Designing a minibinder for the beta subunit of an aromatic-ring-hydroxylating dioxygenase

The site on this Pseudomonadota protein poses a problem of mixed chemistry. It is mostly helical, and its hydrophobic side chains lie among arginines, acidic residues, glutamines and a histidine. A binder has to cover the greasy patches while making up for the water it displaces from the polar groups beside them.

Target sequence: MDELKALIELEADLLDRGDLLEWVELYAEEATYWVPIDEHADPEVDSSIIYDNRQRLVMRVDQIVHQNRVAQQPASETWRMISNLKLSEEGGRLRARYKMLLAEARRGDWRQNGLDETRLYPAWVELEAAPKDGQLRIVSKKIVLLGRHRPFTGLSFII

Starting binder, 64 residues in three helices: SEEIEELERLLERDKELKKEVEENPSEEVKEEYDEVYEIIMSMLYRFDDEGNKEGLDLFVEYHL

The two are predicted to dock like this:
Amino acid sequence: MDELKALIELEADLLDRGDLLEWVELYAEEATYWVPIDEHADPEVDSSIIYDNRQRLVMRVDQIVHQNRVAQQPASETWRMISNLKLSEEGGRLRARYKMLLAEARRGDWRQNGLDETRLYPAWVELEAAPKDGQLRIVSKKIVLLGRHRPFTGLSFII
Amino acid sequence: SEEIEELERLLERDKELKKEVEENPSEEVKEEYDEVYEIIMSMLYRFDDEGNKEGLDLFVEYHL
Repeated sequence: MDELKALIELEADLLDRGDLLEWVELYAEEATYWVPIDEHADPEVDSSIIYDNRQRLVMRVDQIVHQNRVAQQPASETWRMISNLKLSEEGGRLRARYKMLLAEARRGDWRQNGLDETRLYPAWVELEAAPKDGQLRIVSKKIVLLGRHRPFTGLSFII
Repeated sequence: SEEIEELERLLERDKELKKEVEENPSEEVKEEYDEVYEIIMSMLYRFDDEGNKEGLDLFVEYHL
């Protein structure tokens, strides 16, 4: 349980530091990363805001890094709070359920409205992890955003 | 396959351009870097649509 809590804290730290390539390595080869349209969505039938296997997640991360490197779309600054952490174990898998408050600040064009705004994305997170070669790796992460959201396009950060 | 070999060549070119952008950036280098990257991403999205895991795994391995 202490290892799972440490993994969750490390994930948030890597994301908030912008260490996205290191972050994605926390995910197991079979992992899924899922931001559903709503709490009760079925990823096989319903649209998702994001529904990635590990390969797609690497592509997403690489695109953010690329756009930042060429300065076409600078990566956003992010900051996360995590609370209400509930941990459990079932069948050799470790599970966590928690609240996340994600704050995001864009580094857009100086002439654009909202350059100095911080946007908030409250969410419930469900995360499963399993040991892989002696280290915990994320096998699934489900992020249910508060409220209704359109599919995100051109994100400059990871949720 | 020919597509996998082409992806490998593009990834090697991407590595060269990434280094050049970091060390000696110019508008010309940045433009080529972005053009090559768009070709790579187009191939990867097609591989994803087709279920071609070999091409996607190559890309993932390239960044590890």

All structures and changes in binding described here come from computation, and none has been measured. Each round makes one or more replacements in the running best, initially the starting binder, and compares the variant with it.

Round 1. Binder M41, in helix 2, rests against target Q63. How would binding shift if the binder took on M41K? Prediction: It would likely weaken greatly. No reliable complex emerges, so the lysine's contacts are unknown. A charge may be costly where methionine offers a neutral packing surface.

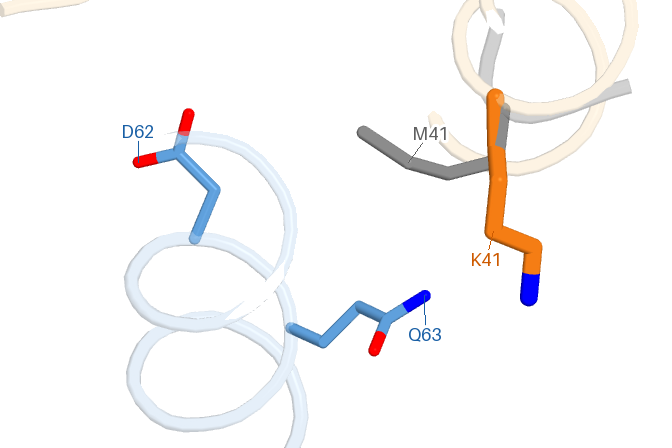
M41K beside target D62 and Q63, with the old side chain gray, the new one orange and target residues blue. Each close-up shows one of several predicted models, with close polar atoms joined by dashes; a bond that most other predictions lack is treated as absent in the text.

Round 2. Binder L44, in helix 2, lies against target M59. If the L44Y variant were made, would it lose grip? Prediction: Yes, its grip would loosen sharply. The model cannot place the variant with confidence. Tyrosine's rigid ring and hydroxyl may not fit this hydrophobic contact.

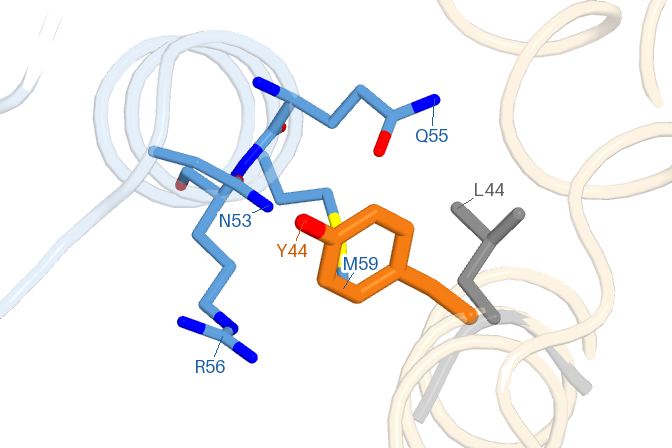
L44Y, overlaid on the earlier pose, with target N53, Q55, R56 and M59.

Round 3. In helix 2, binder D34 hydrogen-bonds to target H66 and Q72. Binder Y37 lies against target D62, Q63 and H66, hydrogen-bonding to D62 and to the backbone of D62 and Q63. Does D34I+Y37L reduce affinity? Prediction: Yes, affinity seems to fall steeply. No dependable binding arrangement is found. Neither new side chain can hydrogen-bond, which may leave polar target groups unpartnered, though the two effects cannot be separated.

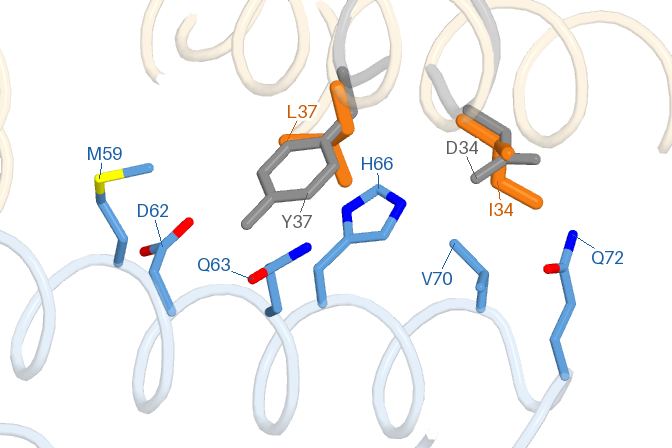
D34I+Y37L, overlaid on the earlier pose, with target D62, Q63, H66 and Q72.

Round 4. Binder D48, in helix 2, leans on target R56 and forms a salt bridge with it. Is D48N a gain or a loss for binding? Prediction: Seemingly a large loss. The variant's placement is uncertain. Asparagine keeps roughly the shape of aspartate without its charge, which suggests that the charge pairing matters.

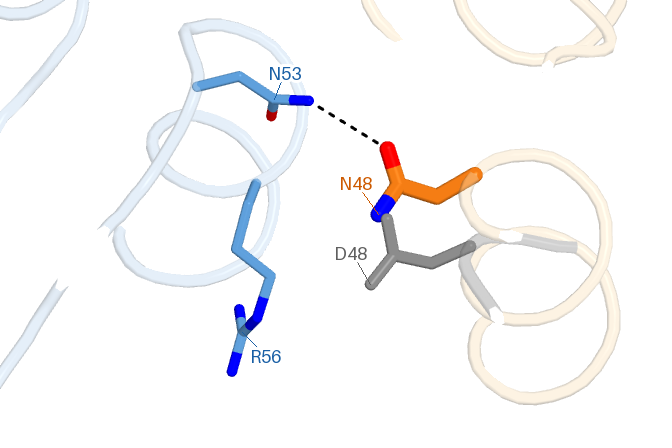
D48N with target N53 and R56.

Round 5. Binder K18, in helix 1, touches target R69, bringing like charges together, while binder K53, in helix 3, only grazes target Q55. How would binding respond to K18R+K53R? Prediction: It would probably weaken considerably. Binder R18 gains a salt bridge to target D62 but stays near R69, and binder R53 merely brushes target N53 and Q55. Binder D34 loses its hydrogen bond to target Q72, Y37 its bond to the target D62 backbone, and Y45 its packing against target Q63. The new bridge may come at the price of disturbing helix 2.

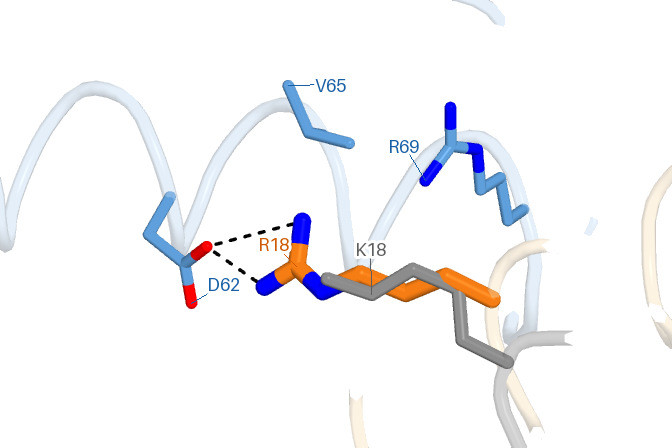
K18R with target D62, V65 and R69.

Round 6. Binder K53 has only that faint contact with target Q55. Would the K53G variant lose grip? Prediction: Yes, its grip would loosen greatly. No trustworthy complex results. So small a contact hardly explains this, but glycine favors helices poorly and may destabilize helix 3.

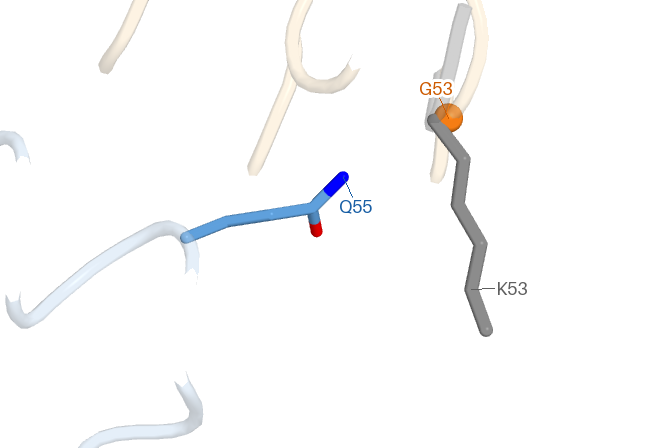
K53G, overlaid on the earlier pose, with target Q55.

Round 7. Binder S26, in the loop between helices 1 and 2, has no lasting contact with the target. Does S26T reduce affinity? Prediction: No, affinity seems to increase, and this variant becomes the running best. Threonine makes no lasting contact either, so the interface does not explain the gain. An effect on the loop's shape is possible.

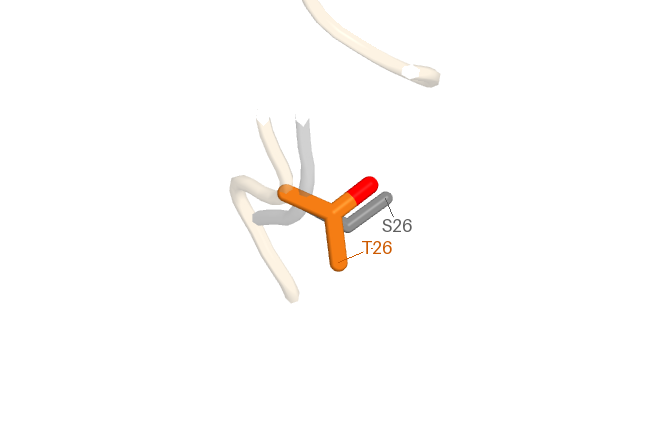
S26T, with no target residue near enough to draw.

Round 8. Binder H63, in helix 3, touches target D62 and hydrogen-bonds to it. Is H63K a gain or a loss for binding? Prediction: Seemingly a large gain, and it joins S26T in the running best. Lysine keeps the packing and forms a salt bridge with D62, while binder L64 settles against target L21, V24 and E25. A full positive charge probably suits the aspartate better than a mostly neutral histidine, and the better seated chain end may help too.

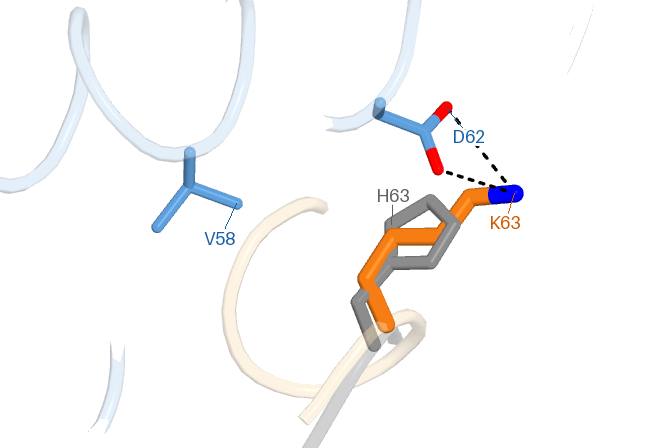
H63K with target V58 and D62.

Round 9. Binder L56, in helix 3, rests on target Q55. How would binding shift with L56H? Prediction: It would likely weaken markedly. Histidine touches target Q55 and M59, and helix 2 gains contacts, including a salt bridge from binder D49 to target R56. However, binder D57 loses its hydrogen bond to target Q55, and binder V60 no longer touches that residue. The polar ring may unsettle the fit of helix 3.

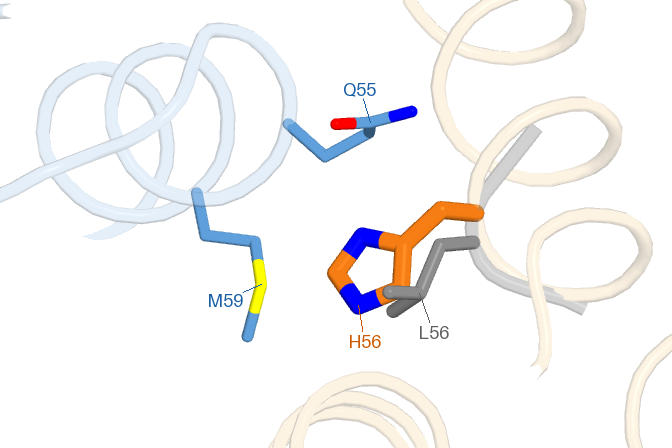
L56H with target Q55 and M59.

Round 10. Binder D48 pairs with target R56, and binder V60, in helix 3, sits against target Q55 and V58. Would D48N+V60F lose grip? Prediction: Yes, its grip would loosen badly. Binder N48 lacks the salt bridge and just skims target Q55. Binder F60 keeps valine's contacts and reaches target M59, but binder L56 and D57 lose hold of Q55, and binder F59 of M59. The ring may crowd its neighbors, although round 4 suggests D48N alone could account for the loss.

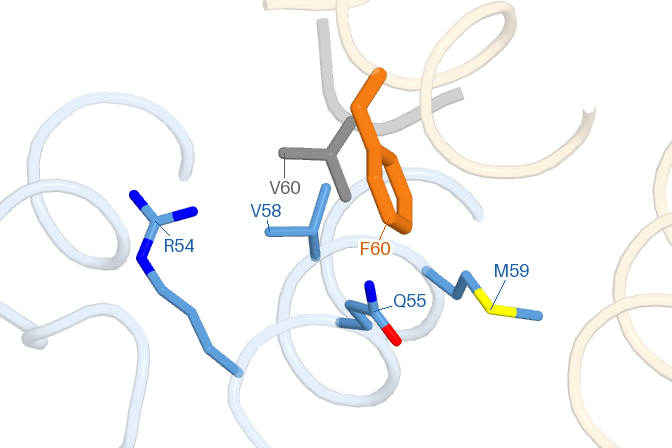
V60F with target R54, Q55, V58 and M59.

Round 11. Binder Y33, in helix 2, lies across target H66, R69 and V70 and hydrogen-bonds to R69, while binder D34 bonds to H66. Does Y33F+D34E reduce affinity? Prediction: No, affinity seems about steady, and the running best stands. Phenylalanine keeps the packing without the hydrogen bond. Glutamate still bonds to target H66 and also touches V70. The hydroxyl may be dispensable, or the longer acid may make up for it.

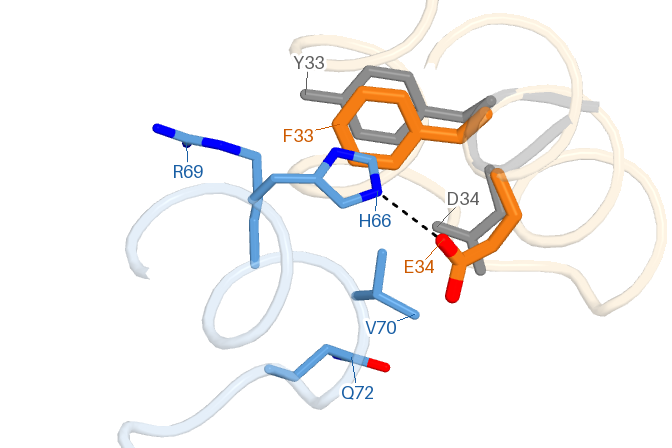
Y33F+D34E with target H66, R69, V70 and Q72.

Round 12. Binder Y37 engages target D62, Q63 and H66, and binder M41 touches Q63. Is Y37R+M41T a gain or a loss for binding? Prediction: Seemingly a heavy loss. Arginine forms a salt bridge with target D62 and touches H66, but lacks tyrosine's backbone hydrogen bonds. Threonine scarcely reaches target Q63, and binder K18 and Y33 lose contact with target R69. The added charge pair apparently cannot offset the poorer fit, though neither replacement can be singled out.

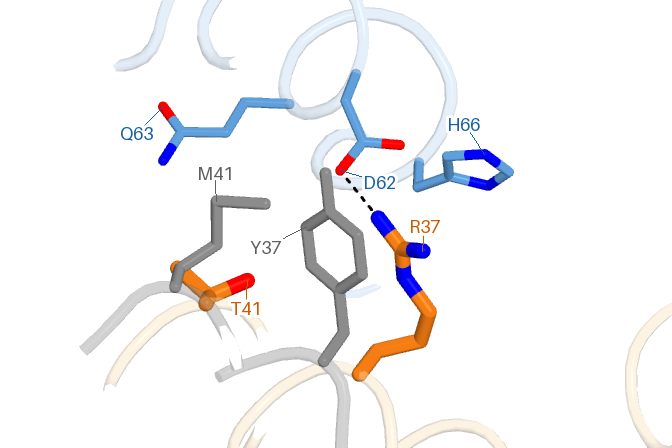
Y37R+M41T with target D62, Q63 and H66.

Round 13. Binder Y37 and K63 both meet target D62, by hydrogen bonding and a salt bridge respectively. How would binding shift with Y37Q+K63R? Prediction: It would probably weaken a great deal. Glutamine bonds to target D62 and touches H66, but gives up the backbone bonds and the packing on D62 and Q63. Arginine keeps the bridge and reaches target V58, while binder L64 leaves target L21. Losing tyrosine is a plausible cause, but it is not tested alone.

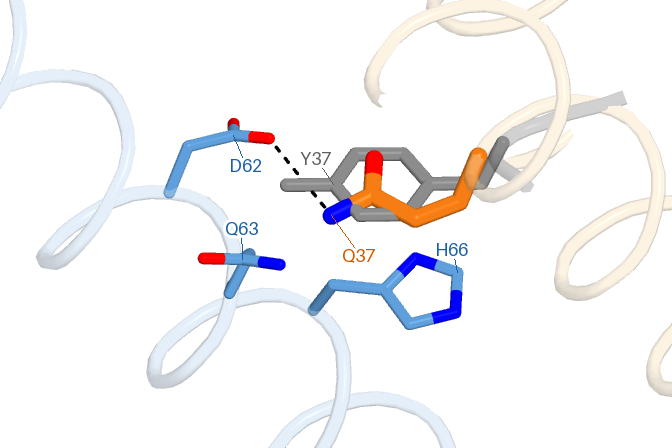
Y37Q with target D62, Q63 and H66.

Round 14. Binder F59, in helix 3, covers target V58, M59 and D62. If F59N were made, would the binder lose grip? Prediction: Yes, its grip would slacken severely. The model finds no convincing placement. Small, polar asparagine probably cannot cover the valine and methionine as the ring does.

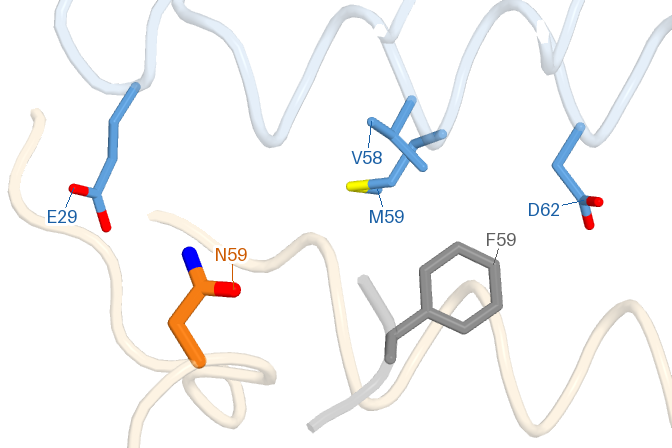
F59N, overlaid on the earlier pose, with target V58, M59 and D62.

Round 15. Binder L44 still lies against target M59. Does L44M reduce affinity? Prediction: No, affinity seems essentially unchanged, and leucine stays. Methionine keeps the contact, and binder M41 now touches target M59 too. A flexible hydrophobic chain apparently fits where tyrosine does not.

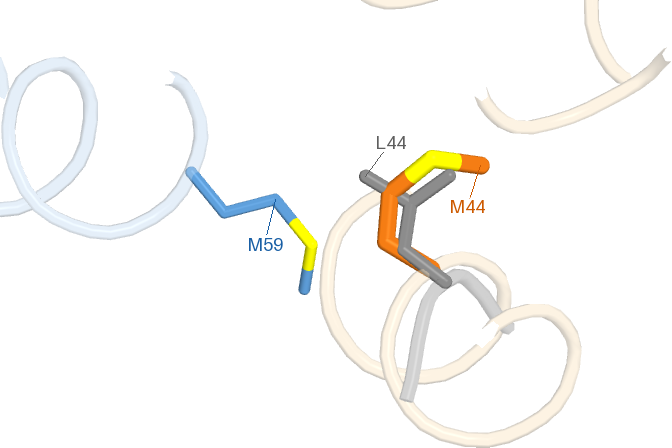
L44M with target M59.

Round 16. Binder K18 sits against the like-charged target R69, and binder K53 grazes target Q55. Is K18V+K53Q a gain or a loss for binding? Prediction: Seemingly a gain, and both replacements enter the running best. Valine touches R69 without repelling it, glutamine hydrogen-bonds to Q55, and binder K30 comes to rest on target V70. Relief of repulsion and the new bond could each contribute.

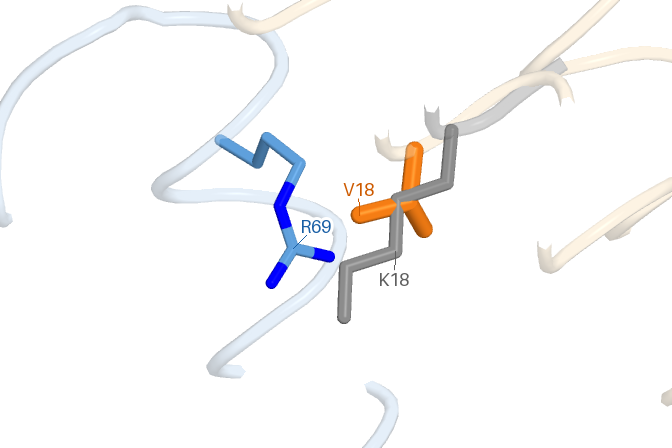
K18V with target R69.

Round 17. Binder K63 touches target D62 and forms a salt bridge with it. How would binding shift with K63D? Prediction: It would likely weaken drastically. No credible complex is obtained. Aspartate would face another negative charge, so repulsion is the probable cause, in keeping with lysine's advantage over histidine.

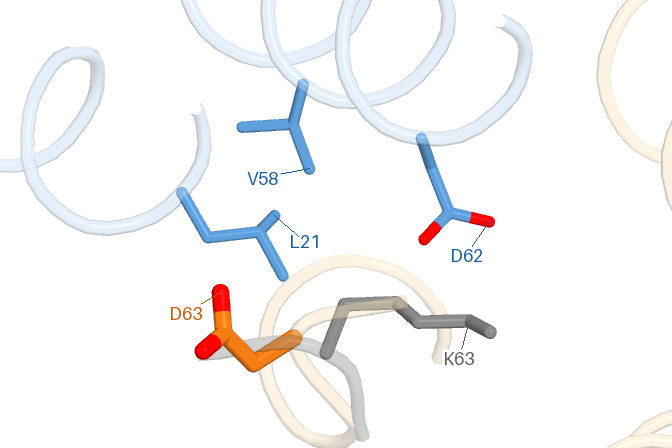
K63D, overlaid on the earlier pose, with target L21, V58 and D62.

The best design overall carries K18V+S26T+K53Q+H63K. It is predicted to bind far better than the starting binder, with a confidently modelled interface.

Final sequence: SEEIEELERLLERDKELVKEVEENPTEEVKEEYDEVYEIIMSMLYRFDDEGNQEGLDLFVEYKL

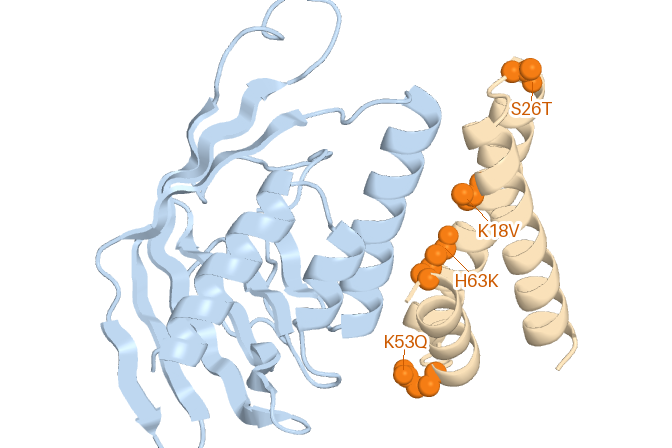
The final complex, with the target pale blue, the binder pale orange and the side chains that differ from the start as orange spheres.

What does this target want from a binder? The predictions favor an interface carried by helices 2 and 3, with hydrophobic cover around target V58 and M59: phenylalanine at binder position 59, leucine or methionine at 44, and leucine and valine at 56 and 60. Methionine at binder position 41 is favored against target Q63. Beside it, tyrosine at 37 combines packing with backbone hydrogen bonds, and every variant lacking it fares much worse, though each has a second replacement.

Around this center, the predictions favor complementary charges: aspartate at binder position 48 for target R56, and lysine at 63 for target D62, with binder L64 resting on the adjoining target helix. An aromatic ring at binder position 33 and an acid at 34 suit the region around target H66. Neutral valine at 18 and glutamine at 53 are favored as a pair, and threonine at 26 helps for reasons the contacts do not reveal.

The predictions argue against an acid facing target D62, an uncharged partner for target R56, charged or polar substitutes at binder positions 41, 56 and 59, tyrosine at 44 and glycine at 53. They also caution against adding a salt bridge at the expense of existing packing and hydrogen bonds.